Shaping a nanobody to a Fic family protein

How can one binder satisfy a surface that is partly oily and partly charged? This site, on a Fic family protein from Bacteroidales, mixes tryptophan, leucines and prolines with acidic side chains. Nonpolar groups favor close cover, while polar groups need new partners when they lose their water.

The target sequence is: MLIQKMEDSYMTMRDMADVCDIKDLKYFRESYIIPPLEDELIERLYSNQPKHPKQKYRLTEAAKEWLTGKN

The starting nanobody is: QVQLVESGGGSVQAGGSLRLSCAASGQTSRIIAMGWFRQAPGKEREGVAALFSGGPLIYYADSVKGRFTVSLDNAKNTVYLQMNSLKPEDTALYYCAAGLRERDSKSRPIPIFYWGQGTQVTVSA

Structure prediction before any mutation:
Amino acid sequence: MLIQKMEDSYMTMRDMADVCDIKDLKYFRESYIIPPLEDELIERLYSNQPKHPKQKYRLTEAAKEWLTGKN
Amino acid sequence: QVQLVESGGGSVQAGGSLRLSCAASGQTSRIIAMGWFRQAPGKEREGVAALFSGGPLIYYADSVKGRFTVSLDNAKNTVYLQMNSLKPEDTALYYCAAGLRERDSKSRPIPIFYWGQGTQVTVSA
């Protein structure tokens, strides 16, 4: 499960796409990465280098907290 | 302000299906997550399924994976939960929830929950 893996660790975009069984990385970035980055539901490992060649992503604390439903 | 209205709950025998709907109205452009939570008697509320940023990044609880499907109709601001292969342990009050991004003094997103009133799902053996 992609989101569960992203709660505990950073993942590369390729690893995330593999979990989702999606081969088209341009589609994956535009659909799975960019919108939740803009909404701050996921975050980059290398935040000041958006195009870092080893970039990774994880859920933000806000996203994890929302998923708990305890508010 | 966002208002959420659930519908589609009911009683069904184990193995059956139900489809829940949740229509959002109000300041819906600020919604960054929508999903479903449930609470069975004597238990804490738990997340069931959620869409981030209008999909397709989607969360499912392990207990419903492969049986439940969440989807969104952006034109109607309505999120759905298709529940298949229902089991008695799925019996609960199901809540639609929306997450909105708010600012704090440090410009960090703070999850703000808007909740529906809930719709009862009862699955008999």
């Amino acid at each position: 499960m992609l989101i569960q893996k992203m709660e505990d660790s950073y993942m590369t975009m390729r690893d995330m796409a593999d979990v989702c069984d999606i081969k088209d990385l341009k589609y994956f970035r535009e659909s799975y990465i960019i919108p939740p980055l803009e909404d701050e539901l996921i975050e980059r490992l290398y935040s000041n280098q958006p195009k870092h060649p080893k970039q990774k992503y994880r859920l933000t604390e806000a996203a994890k907290e929302w998923l708990t439903g305890k508010n | 302000q966002v208002q959420l209205v659930e519908s589609g709950g009911g009683s069904v025998q184990a193995g059956g299906s139900l489809r829940l709907s949740c229509a959002a109205s109000g300041q819906t452009s600020r919604i960054i997550a929508m999903g479903w939570f449930r609470q069975a008697p004597g238990k804490e509320r738990e997340g069931v399924a959620a869409l981030f940023s209008g999909g397709p990044l989607i969360y499912y609880a392990d207990s419903v994976k492969g049986r439940f499907t969440v989807s969104l109709d952006n034109a109607k601001n309505t999120v759905y939960l298709q529940m298949n292969s229902l089991k008695p342990e799925d019996t609960a009050l199901y809540y639609c929830a929306a997450g909105l991004r708010e600012r704090d003094s440090k410009s960090r997103p703070i999850p703000i929950f808007y909740w529906g009133q809930g719709t009862q799902v009862t699955v008999s053996a």

Residues are numbered sequentially along each chain, without antibody numbering conventions. All structures and binding effects here are model predictions, not experimental findings. Each trial mutates the nanobody and is compared with the incumbent, the best design so far.

What happens with I58T, in the binder's CDR2 loop, where isoleucine only grazes target I3? Result: the mutation is predicted to be beneficial and enters the incumbent. Threonine is just as peripheral, but binder L57 now reaches target Y32. Any advantage may be indirect, through the positioning of the loop.

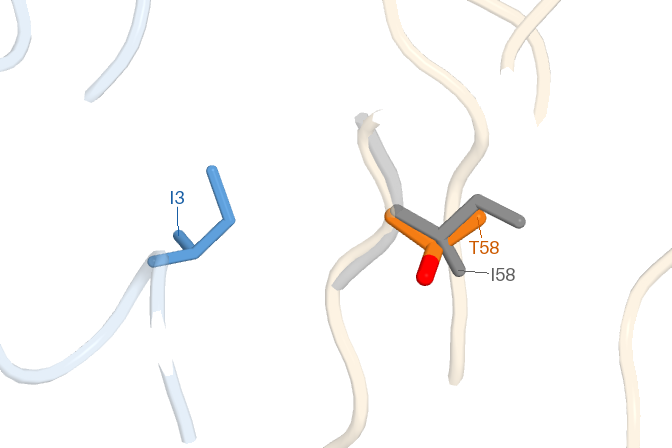
I58T near target I3, with the old side chain gray, the new one orange and target residues blue. Only one of the repeated predictions is pictured each time, with dashes for its possible hydrogen bonds; the text goes by what most predictions agree on, which may be fewer bonds.

In CDR3, proline 111 rests against target A62. How does P111V fare? Result: a beneficial effect is predicted, and valine is carried forward. It keeps A62 and also meets target W66, so its branched hydrocarbon probably covers this nonpolar helix face better.

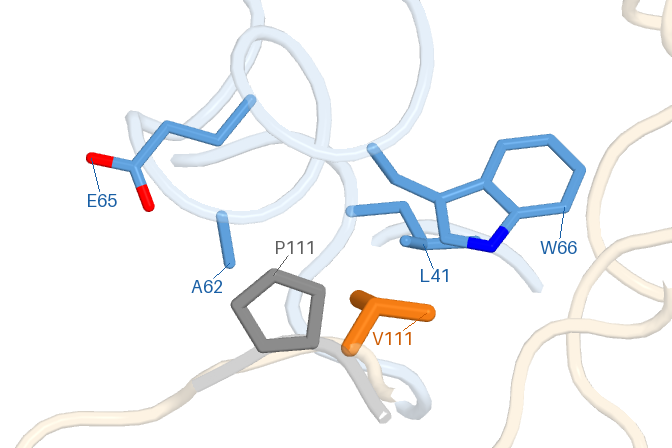
P111V with target L41, A62, E65 and W66.

What about I110L next door, where isoleucine brushes target A62? Result: this is predicted to be neutral, and the incumbent stands. Leucine is equally distant, so the position of the branch probably matters little.

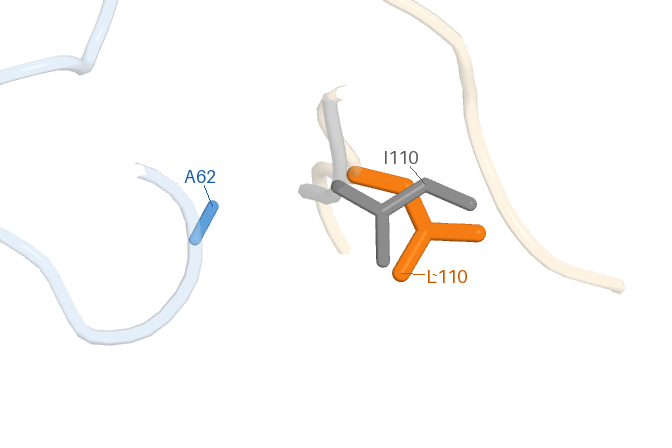
I110L beside target A62.

The CDR3 phenylalanine at 113 lies against target W66, G69 and N71. What does F113T do? Result: it is predicted to be deleterious and is dropped. Threonine hydrogen-bonds to W66, but the ring's contacts vanish and binder V111 leaves target A62. A branched residue here may disturb its neighbors.

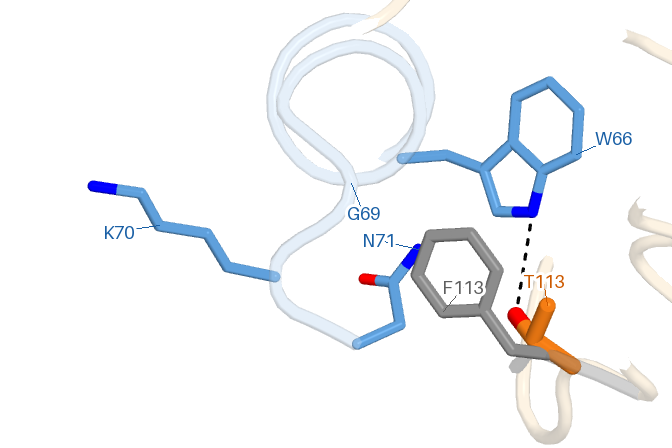
F113T with target W66, G69, K70 and N71.

How about F52L, which replaces a CDR2 ring nestled among target I3, L41, A63, W66 and L67? Result: the prediction is neutral, so phenylalanine stays. Leucine retains only I3 and L41, and binder E44 loses its salt bridge to target K70. The contacts do not explain this tolerance.

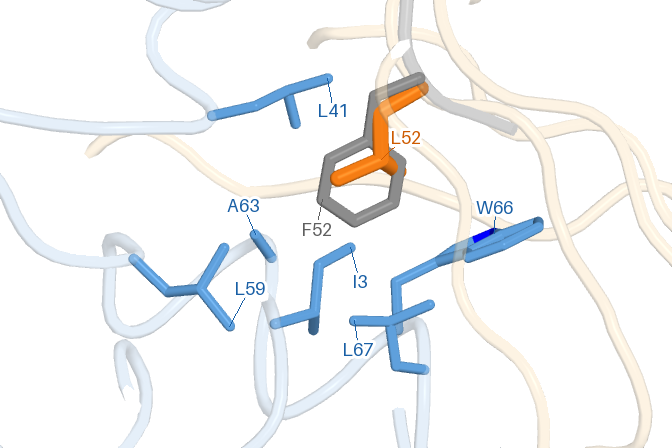
F52L among target I3, L41, L59, A63, W66 and L67.

What if F113G removes the side chain lying against target W66, G69 and N71 altogether? Result: glycine is predicted to be beneficial and joins the incumbent. It hardly reaches W66 and N71, while binder F52 loses target A63 and binder L57 loses target L2. Lost packing cannot, then, be the whole story for threonine. Perhaps CDR3 benefits from the backbone freedom that glycine allows and a branched residue restricts.

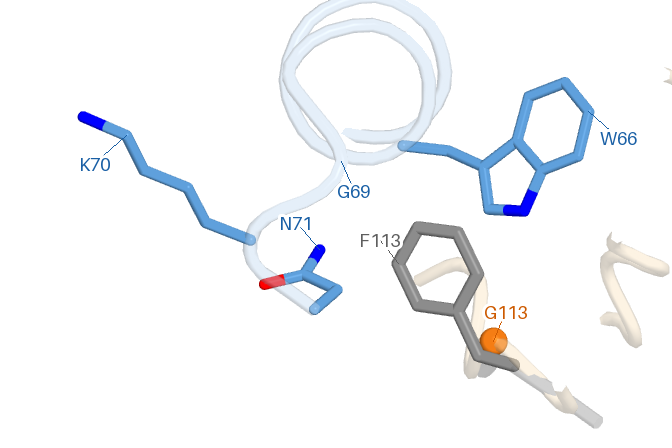
F113G with target W66, G69, K70 and N71.

Tyrosine 59 in CDR2 spans target I3, Q4 and L67. What follows from Y59H? Result: the mutation is predicted to be deleterious and is set aside. Histidine loses I3, although binder V111 gains a backbone hydrogen bond to target N71. The smaller, more polar ring probably covers this patch less well.

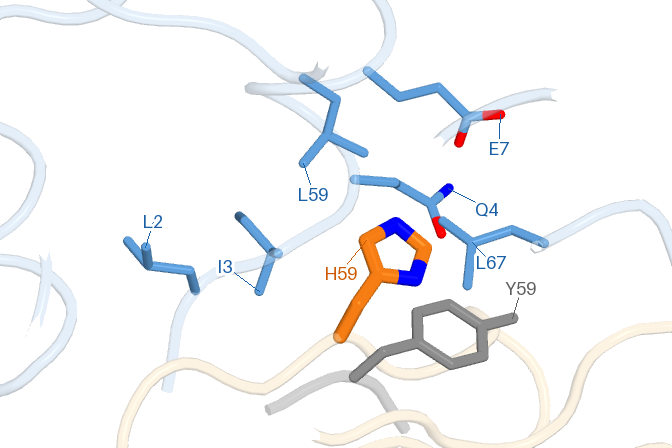
Y59H with target I3, Q4 and L67 among the surrounding residues.

Serine 53 in CDR2 sits against target P35 and P36, hydrogen-bonding to the P35 backbone and to target D39. How does S53N compare? Result: a strongly deleterious effect is predicted, so serine remains. Asparagine keeps the proline contacts and the D39 bond but loses the backbone bond, and extra contacts elsewhere do not compensate. The longer amide probably cannot reproduce the geometry of a short hydroxyl.

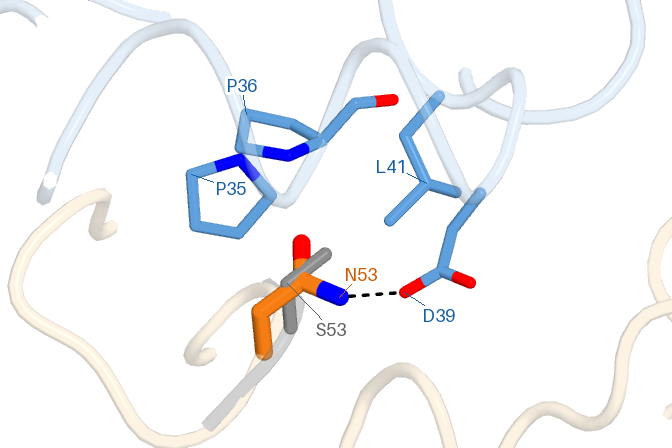
S53N with target P35, P36, D39 and L41.

Does M34I matter, at a CDR1 methionine that only skims target W66? Result: it is predicted to be neutral and is not kept. Isoleucine is no more involved. This position usually faces a nanobody's core, which may explain the indifference.

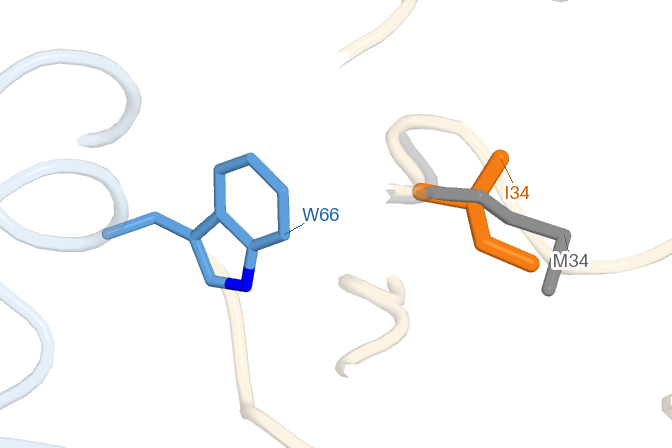
M34I near target W66.

What does Y59N do at the tyrosine that bridges target I3, Q4 and L67? Result: this mutation is predicted to be deleterious, and tyrosine stays. Asparagine holds only I3, though gains elsewhere include a hydrogen bond from binder K65 to target Q4. Histidine and asparagine each cover part of the patch, suggesting that tyrosine's value is its reach across the whole.

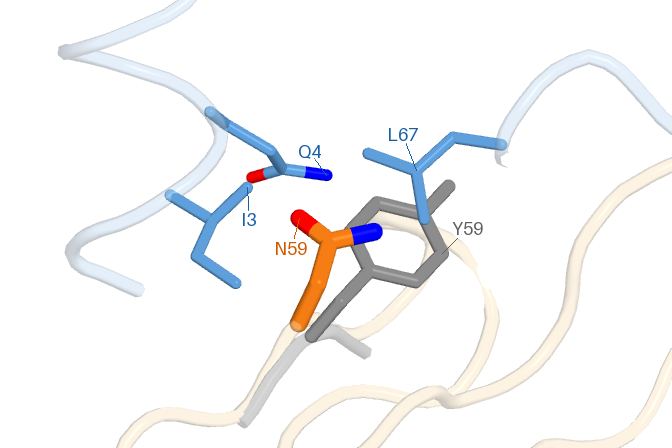
Y59N with target I3, Q4 and L67.

Alanine 33 in CDR1 touches target W66. What comes of A33M? Result: methionine is predicted to be beneficial and passes into the incumbent. It contacts target L41 as well as W66. Binder A97 also meets W66 and binder R101 forms a salt bridge with target D39, while binder F52 gives up target L67. The flexible, nonpolar chain probably fills space that alanine leaves empty.

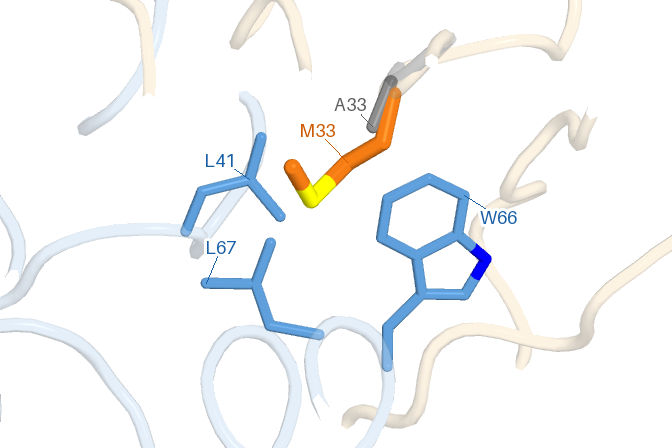
A33M with target L41, W66 and L67.

Leucine 57 in CDR2 fits against target I3, Y32 and P36. What is the effect of its isomer, in L57I? Result: the swap is predicted to be strongly deleterious and is discarded. Isoleucine loses P36, and hydrogen bonds disappear between binder S53 and the target P35 backbone and between binder D62 and target Q4. Branching nearer the backbone may shift the loop, so shape appears to matter even at equal size.

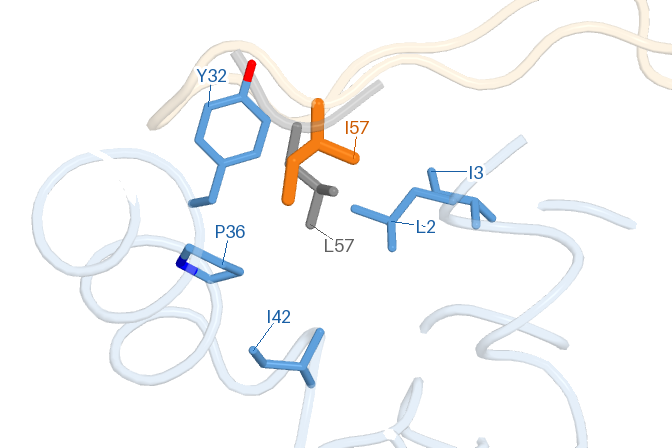
L57I with target L2, I3, Y32, P36 and I42.

What if T58I restores the original isoleucine, where threonine has only a glancing contact with target I3? Result: the reversal is predicted to be neutral, and threonine is retained. Isoleucine remains peripheral too. The earlier benefit may depend on the rest of the sequence, and it is weak grounds for a rule.

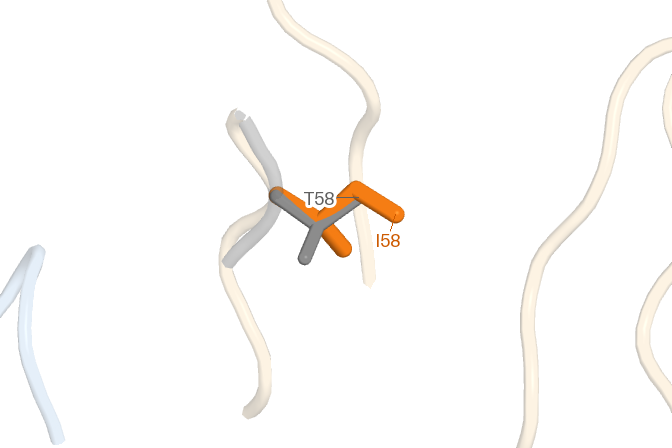
T58I, with no target residue close enough to be drawn.

Arginine 101 in CDR3 forms a salt bridge with target D39. How does R101K fare? Result: a neutral effect is predicted, leaving arginine in place. Lysine pairs with target E40 instead. With acids side by side, either long, positive side chain can apparently find a partner.

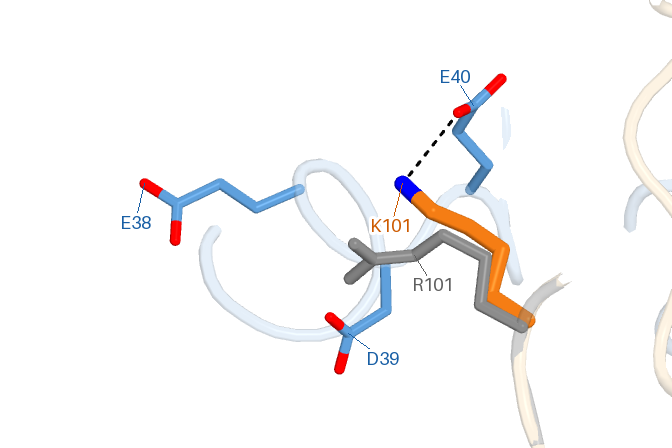
R101K with target E38, D39 and E40.

What about P56I, at the CDR2 proline that leans on target S31 and Y32? Result: it is predicted to be strongly deleterious, so proline stays. Isoleucine keeps Y32 but not S31, binder F52 loses target L59, and binder S53 loses both its contact with target P35 and the backbone hydrogen bond. Proline's rigid ring probably holds the turn that positions serine.

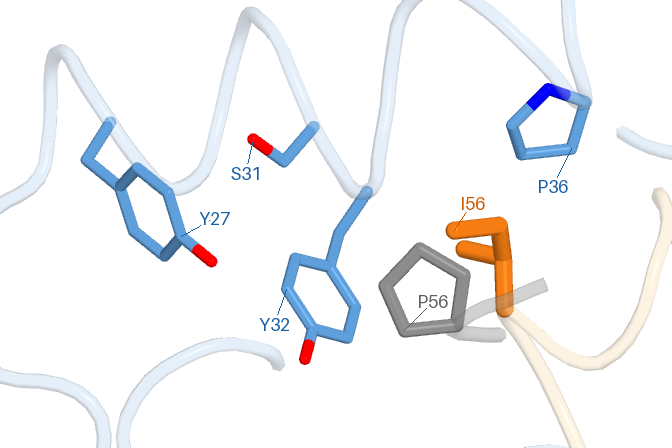
P56I with target Y27, S31, Y32 and P36.

The adjacent glycine 55 lies just within reach of target S31. What does G55K bring? Result: the prediction is strongly deleterious, and the incumbent is unchanged. Lysine only grazes target S31 and P35, while the hydrogen bonds from binder S53 to the P35 backbone and from binder D62 to target Q4 are lost. The turn may need a backbone shape that comes easily only to glycine.

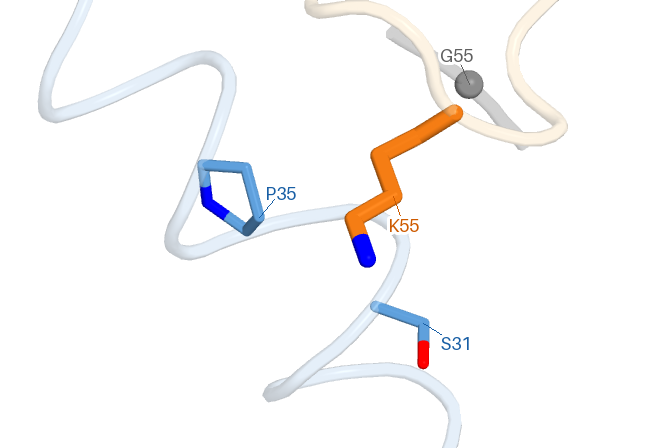
G55K near target S31 and P35.

Isoleucine 32 in CDR1 contacts target D39 and L41. How does I32V compare? Result: the mutation is predicted to be neutral and is not adopted. Valine keeps both contacts. Binder M33 adds target A63 and L67, and binder A98 gains a backbone hydrogen bond to target W66, but binder R101 loses its salt bridge to D39. These shifts may roughly cancel.

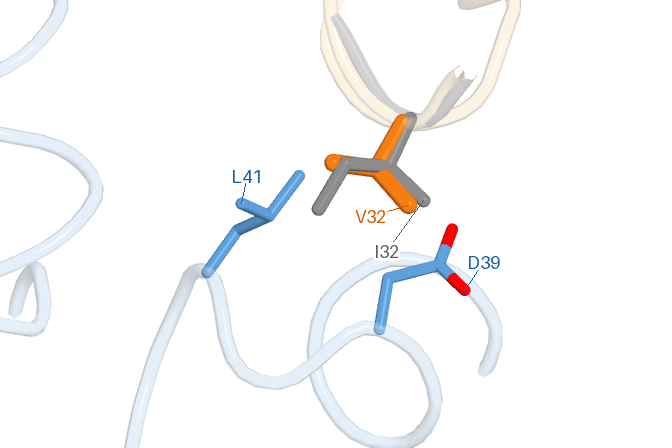
I32V with target D39 and L41.

What happens with G35R, where a CDR1 glycine scarcely touches target W66? Result: arginine is predicted to be strongly deleterious and is left out. It lies against target W66 and L67 and hydrogen-bonds to their backbone, but binder F37 loses both residues and binder A50 loses W66. The bulky, charged newcomer probably displaces better nonpolar partners.

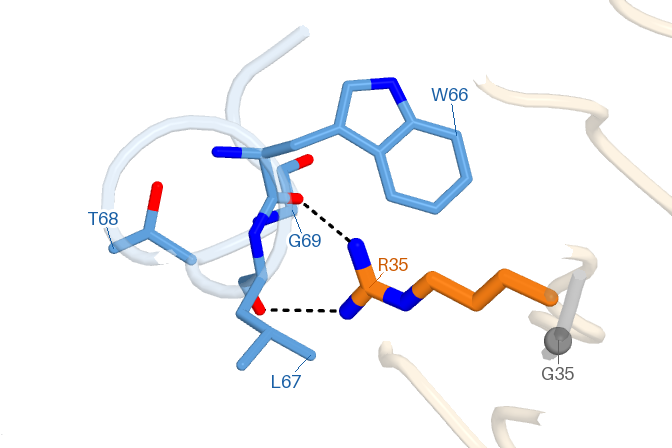
G35R with target W66, L67, T68 and G69.

The best design overall carries A33M/I58T/P111V/F113G. It is predicted to be a large improvement on the start, and its modelled interface is confident.

Its sequence is: QVQLVESGGGSVQAGGSLRLSCAASGQTSRIIMMGWFRQAPGKEREGVAALFSGGPLTYYADSVKGRFTVSLDNAKNTVYLQMNSLKPEDTALYYCAAGLRERDSKSRPIVIGYWGQGTQVTVSA

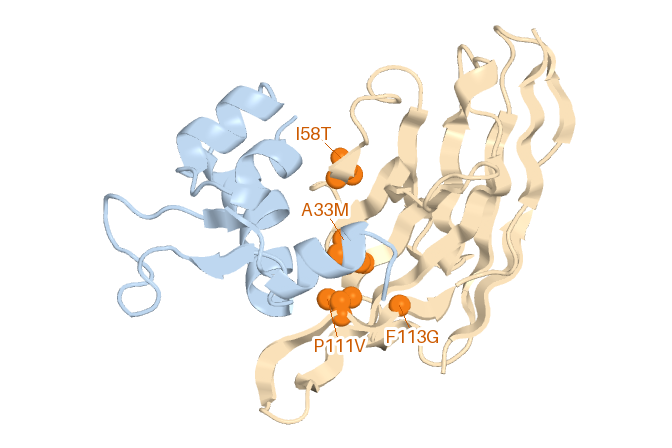
The final complex, with the target pale blue, the binder pale orange and side chains that differ from the start as orange spheres.

What, then, does this target want? The predictions favor nonpolar cover around target W66, L41 and L67, supplied by binder M33, F37, A50 and V111. A long, flexible side chain suits position 33 and a compact hydrocarbon suits 111. Binder position 52 accepts phenylalanine or leucine against target I3 and L41, while 59 prefers tyrosine, which spans target I3, Q4 and L67.

Along target S31 to D39, the predictions favor a precise CDR2 shape: serine at 53, glycine at 55, proline at 56 and leucine at 57. Every substitution tried at these positions loses the hydrogen bond from serine's position to the target P35 backbone and is predicted to be strongly deleterious. The acidic target D39 and E40 are less particular, accepting arginine or lysine at binder 101. Glycine is favored at binder 113, and positions 32, 34 and 110 tolerate the conservative swaps tried.

The predictions argue against reshaping the CDR2 turn, putting smaller polar residues at 59 or threonine at 113, and crowding a large charged side chain into position 35. A new hydrogen bond offers no assurance of better predicted binding when it comes at the expense of the surrounding fit.